Our target was a DUF1486 family protein from the salt-loving archaeon Haloquadratum walsbyi. The site combined strands, loops and a little helix, with hydrophobic side chains lying among polar ones.

The target sequence: MTLSSRQIEATRAYYQSIDQDNYTKLTSLLTPEFTHQRSDQTLAGREQFVQFMRDERPVTDTTHVVESIYTDNNEVAVRGRLVQDGELLFEFVDIFSFDEDSMSGLQTYTQ

Our starting design, a 64-residue minibinder: QRGPIRKEERPAFHELIDAFVELLKQGKSSVEDPEVRAVMEEMVRELGFDSPEEAKQYSKAYLL

Predicted complex (target, then binder):
Amino acid sequence: MTLSSRQIEATRAYYQSIDQDNYTKLTSLLTPEFTHQRSDQTLAGREQFVQFMRDERPVTDTTHVVESIYTDNNEVAVRGRLVQDGELLFEFVDIFSFDEDSMSGLQTYTQ
Amino acid sequence: QRGPIRKEERPAFHELIDAFVELLKQGKSSVEDPEVRAVMEEMVRELGFDSPEEAKQYSKAYLL
Repeated sequence: MTLSSRQIEATRAYYQSIDQDNYTKLTSLLTPEFTHQRSDQTLAGREQFVQFMRDERPVTDTTHVVESIYTDNNEVAVRGRLVQDGELLFEFVDIFSFDEDSMSGLQTYTQ
Repeated sequence: QRGPIRKEERPAFHELIDAFVELLKQGKSSVEDPEVRAVMEEMVRELGFDSPEEAKQYSKAYLL
């Protein structure tokens, strides 16, 4: 399996881990220095990010629906929709940066 | 975390997020929509955002 194929699989596992509340799995996908950049905020560090997702994220029972995945040069871009109760909440673009098989960063865009 | 949200005000943020999520399910997401604007202006007042648009973008980022 190619490196880019493993990175795409890790990207799908990222959303699955959040949607299934599997924070041990989520942790396993990230480098220690993982940084999530969103809006004008940065969550720096794997443990801080996973703690936010587990304890602070204001909703549960959402689904990240992946519509398209694109890969190049250790980056994976996702166009997707956030859904709750079968209803669209909004669309997003996520750009993941990888260090080999582990995610080192995520940049999130919404309208 | 960001400076605009205080720990003691998290219940108010959670309630406002729930209201925003219900509007999103109705297809209402723009601060030009009076209902969305009302929720976001309450976030500005309660939580210290600089604008309704900042509050909206922050809320979407928190939902992902």

We judged binding by computer, so all the structures and outcomes here were predicted rather than measured. A script chose the mutations, each time altering the running best, which at first was the starting design.

## Design 1: R10Q

We began with R10Q, in the binder's first helix, where the arginine formed a salt bridge with target E56. Predicted binding after R10Q was much weaker, and the model could not place the binder reliably. Glutamine carries no charge, so losing that attraction was the likely cause.

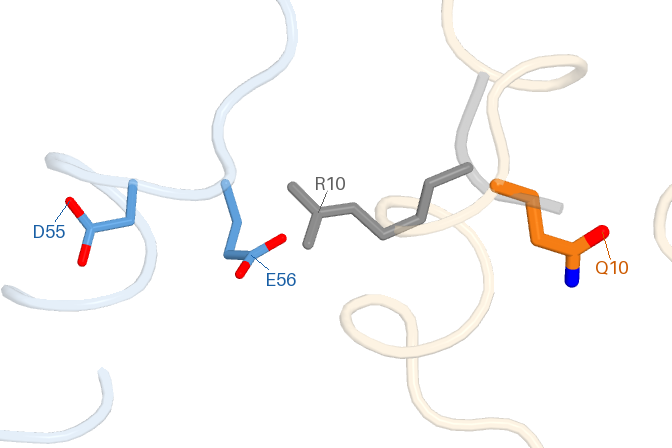
R10Q overlaid on the earlier pose near target D55 and E56, with the old side chain gray, the new one orange and target residues blue. These views use one predicted model apiece and draw its polar contacts as dashes; a bond that most other predictions lack is treated as absent in the text.

## Design 2: Q1S, K60Q and Y62Q

Next came Q1S, K60Q and Y62Q. The binder's Q1 grazed target Q41. In the third helix, K60 lay against target F90 and T110 and hydrogen-bonded to the Q111 backbone, while Y62 rested on target R38, F52 and P58.

This binder was predicted to underperform the running best by far, and its position was uncertain. I suspected the loss of the Y62 ring, though no mutation was tested alone.

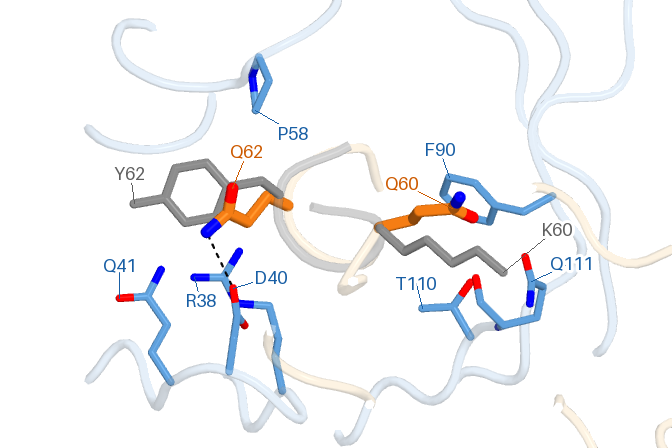
Y62Q and K60Q, with target R38, P58, F90, T110 and Q111.

## Design 3: Q1S and K60L

Here Q1S was paired with K60L, again replacing the glutamine near target Q41 and the lysine reaching target F90, T110 and Q111. The binder bearing them was expected to engage the target far less tightly than the running best, with no dependable placement. Leucine's side chain cannot hydrogen-bond to Q111, which may have mattered.

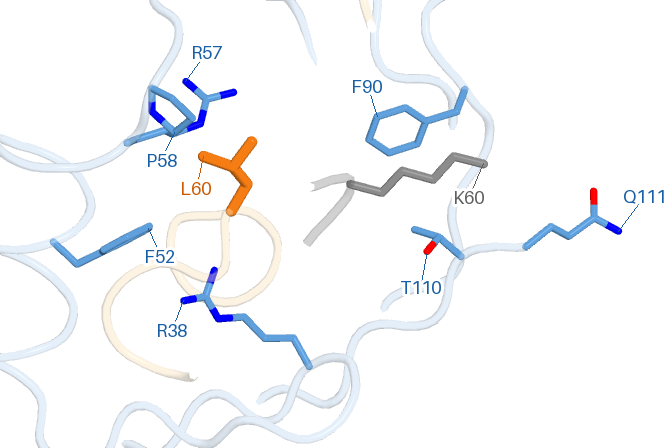
K60L overlaid on the earlier pose, near target F90, T110 and Q111.

## Design 4: R2F and L63F

R2F changed a binder loop residue touching target Q41. L63F changed a leucine that nestled against target V59 and F90, its backbone hydrogen-bonded to target R57. The predicted affinity, set against the running best, came out far behind. No trustworthy complex emerged, so I could only guess that a ring crowded the leucine's space.

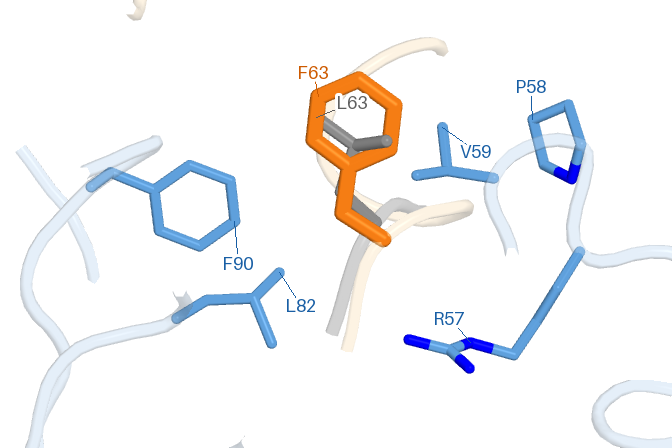
L63F, with target R57, V59 and F90.

## Design 5: L24A and Y62W

L24A shortened a first-helix leucine lying on target L89 and F90, and Y62W enlarged the ring against target R38, F52 and P58. Computed binding after the pair was much weaker, and the docking was unresolved. Alanine may have left a gap, or tryptophan may not have fitted.

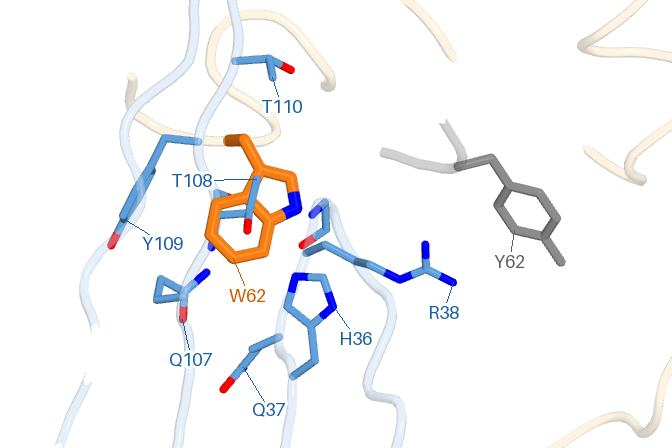
Y62W overlaid on the earlier pose, near target R38, S39, T108 and T110.

## Design 6: K25V

Now consider K25V. This binder lysine stretched along target Q84, E87 and L89, hydrogen-bonding to Q84 and forming a salt bridge with D85. The binder carrying valine was predicted to fall far short of the running best and found no convincing position. This acidic patch probably favored a long, positive side chain, and valine is short and neutral.

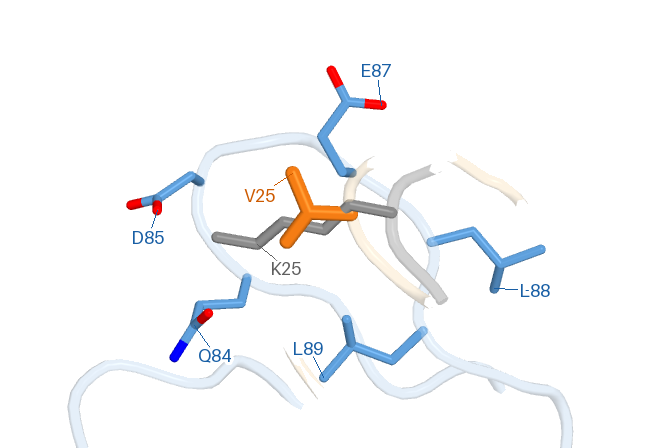
K25V overlaid on the earlier pose, near target Q84, D85, E87 and L89.

## Design 7: R2F and L24F

R2F and L24F put rings in place of the binder's arginine by target Q41 and its leucine on target L89 and F90. This variant was modelled as engaging the target far less tightly than the running best, without a reliable pose. Both designs containing R2F had now fared poorly, but each carried another plausible culprit.

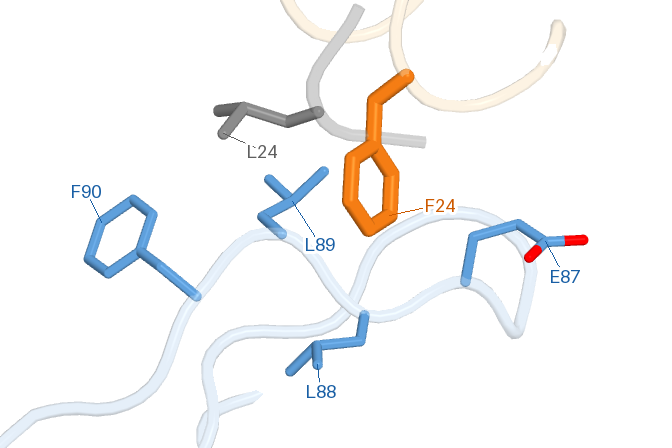
L24F overlaid on the earlier pose, near target L89 and F90.

## Design 8: A61I

A61I enlarged a third-helix alanine that sat against target R38 and hydrogen-bonded to it through the binder's backbone. Its predicted affinity came out well behind the running best, with the binding geometry left unsettled. A branched side chain plausibly prevented the close approach that the backbone bond required.

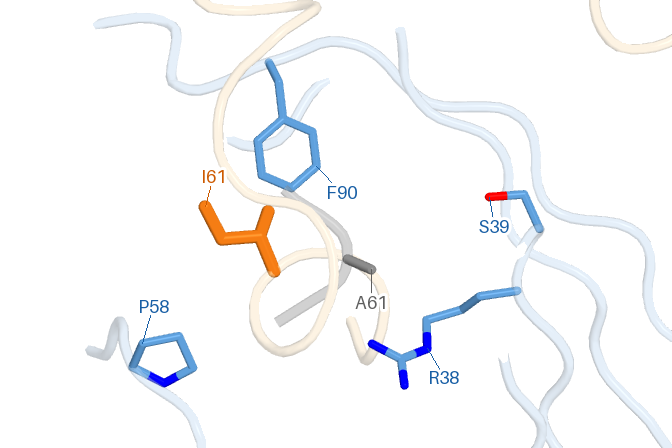
A61I, with target R38, S39, P58 and F90.

## Design 9: R10D, V21A and L63N

We then had R10D, V21A and L63N. The original residues paired with target E56, touched target L89, and lay against target V59 and F90, respectively. Predicted binding afterward was much weaker, and no credible arrangement appeared. Each was a possible cause: aspartate could repel E56, alanine offered less surface, and asparagine brought polarity to a greasy spot.

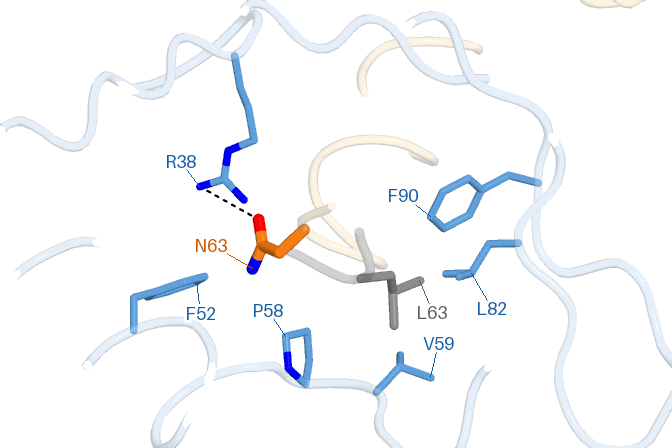
L63N, with target V59, L82 and F90.

## Design 10: Q1S and D18F

Q1S returned, this time with D18F. The binder's Q1 only brushed target Q41, and D18, in the first helix, had no consistent partner on the target. This binder was predicted to outperform the running best by a wide margin, and it became the new running best.

S1 now hydrogen-bonded to target D40, and F18 settled against target V59. Covering that hydrophobic valine with a ring seemed a likely benefit, although the serine could have shared the credit.

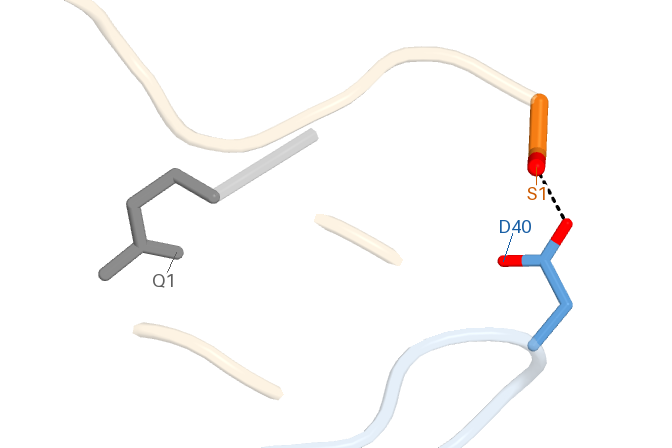
Q1S beside target D40, with the old binder overlaid on the new pose.

## Design 11: Q57R, Y58N and L63Y

With S1 and F18 in place, we saw Q57R, Y58N and L63Y. The binder's Q57 hydrogen-bonded to target T110 and the Q111 backbone, Y58 leaned on target Q41, and L63 met target R57, V59 and F90.

The variant was expected to engage the target far less tightly than the running best, and could not be positioned with confidence. Every replacement of L63 had accompanied a large loss, suggesting a snug fit for leucine, though none was isolated.

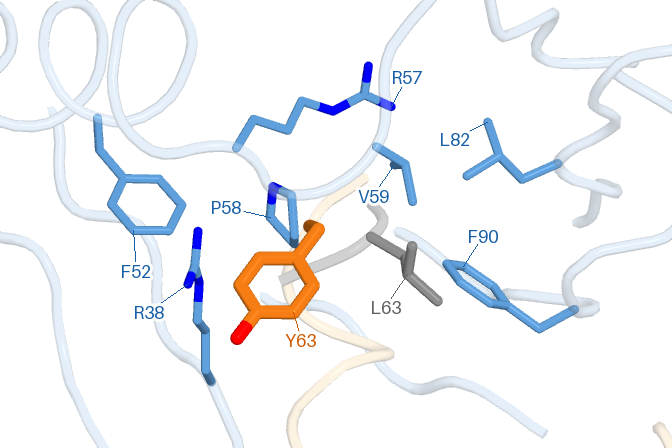
L63Y, with target R57, V59, L82 and F90.

## Design 12: S1T, L24I and K60Y

S1T altered the binder's serine bonded to target D40, L24I its leucine on target L89 and F90, and K60Y its lysine reaching target F90, T110 and Q111. The computed affinity came out far behind the running best.

T1 hardly reached D40, and I24 kept L89 but lost F90. Y60 still touched F90 and T110, without the bond to Q111. The binder's Q57 also lost its bond to Q111, and L63 its backbone bond to target R57. The setback may have reflected this widespread loosening.

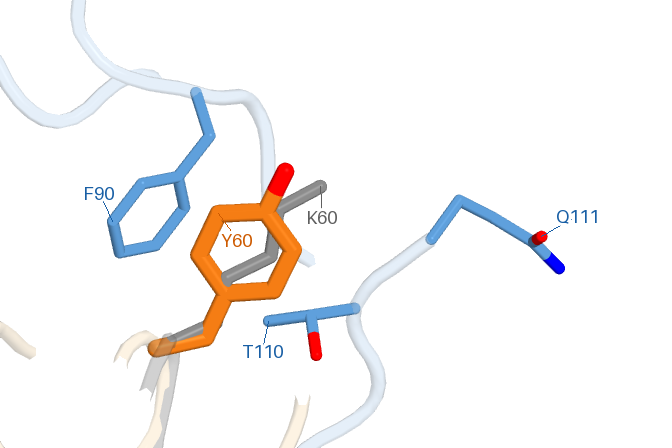
K60Y, with target F90, T110 and Q111.

## Design 13: L24Y

L24Y came alone, replacing the binder's leucine on target L89 and F90. Predicted binding after L24Y was much weaker, with no well-defined complex. Here the loss belonged to one position. Together with the alanine, phenylalanine and isoleucine variants, it suggested that leucine's shape mattered beyond simple hydrophobicity.

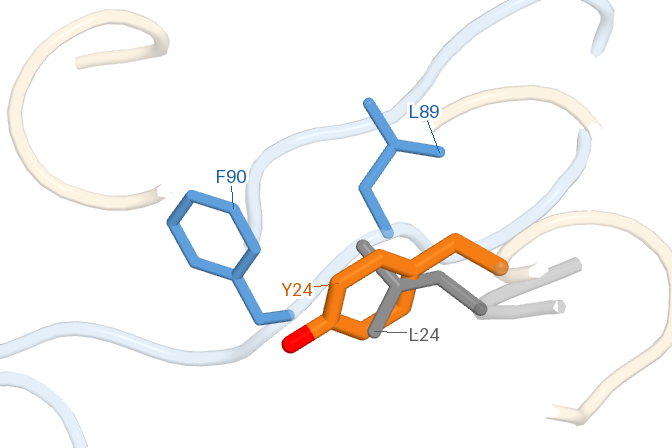
L24Y, with target L89 and F90.

## Design 14: Y58F

Y58F removed the hydroxyl from the binder's ring against target Q41. The binder carrying it was predicted to outperform the running best, and took its place. F58 still rested on Q41, so the contacts did not explain the gain. Perhaps the hydroxyl had been partly shielded from water without a bonding partner.

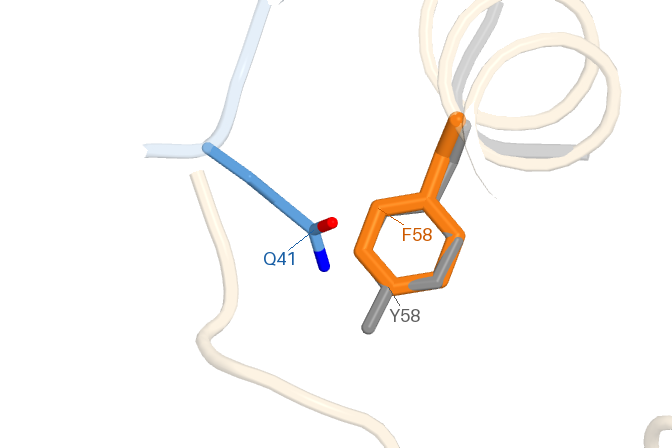
Y58F beside target Q41.

## Design 15: E15K, E54A and K60Q

On that background came E15K, E54A and K60Q. The binder's E15 made no lasting target contact, E54 sat near the similarly negative target D40, and K60 met target F90, T110 and Q111. This variant was predicted to engage the target more tightly than the running best, and we carried all three mutations forward.

K15 and A54 had no regular target partners. Q60 kept the lysine's contacts and added a hydrogen bond to T110. The binder's K56 and Q57 gained bonds to the backbones of target Q111 and T110, respectively, while L63 lost its bond to target R57. Relieved repulsion and extra hydrogen bonding could both have helped. K60Q had also been in design 2, which made Y62Q a stronger suspect there.

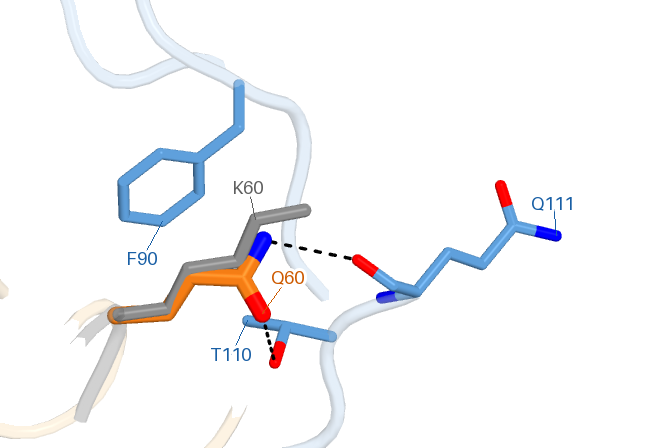
K60Q, with target F90, T110 and Q111.

## Design 16: H14F, I17A and L24Q

H14F and I17A changed two first-helix residues resting on target P58, and L24Q changed the leucine on target L89 and F90. The predicted affinity, set against the running best, came out far behind.

F14 and A17 still touched P58, and the binder's F13 and V21 picked up target P58 and L89, respectively. But Q24 reached only L89. As with isoleucine, losing F90 was a plausible cause, though again not isolated.

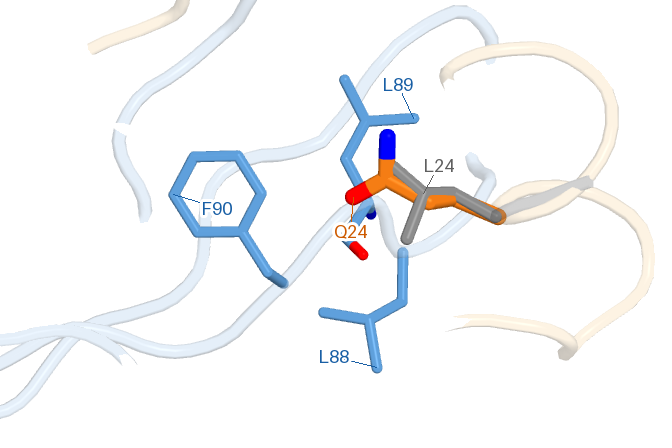
L24Q, with target L88, L89 and F90.

That left design 15 as the overall best, carrying Q1S, E15K, D18F, E54A, Y58F and K60Q. It had a confidently modelled interface and was predicted to bind far better than the start.

Its sequence: SRGPIRKEERPAFHKLIFAFVELLKQGKSSVEDPEVRAVMEEMVRELGFDSPEAAKQFSQAYLL

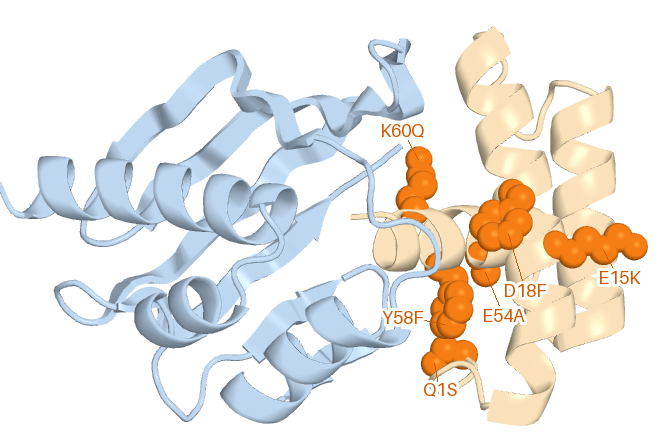
The final complex, with the target pale blue, the binder pale orange and side chains that differ from the start as orange spheres.

So what did this target want? The predictions favored hydrophobic cover over target P58, V59, L89 and F90. The binder supplied it with H14, I17, F18 and L24 from the first helix, and Y62 and L63 from the third. Its terminal L64, never varied, reached target L82, F90 and F92.

Around that core, the predictions favored a long, positive K25 by target Q84 and D85, a small A61 against target R38, and phenylalanine at binder position 58 against target Q41. The best design also offered hydrogen bonds from K56, Q57 and Q60 to target T110 and Q111, and had no acid at position 54 near target D40. The binder's R10 was worth keeping too, although its salt bridge was not evident in the final model.

The clearest things to avoid, in these predictions, were a neutral glutamine at binder position 10, tyrosine at 24, valine at 25 and isoleucine at 61. With less certainty, they argued against any replacement of the binder's L24, Y62 or L63.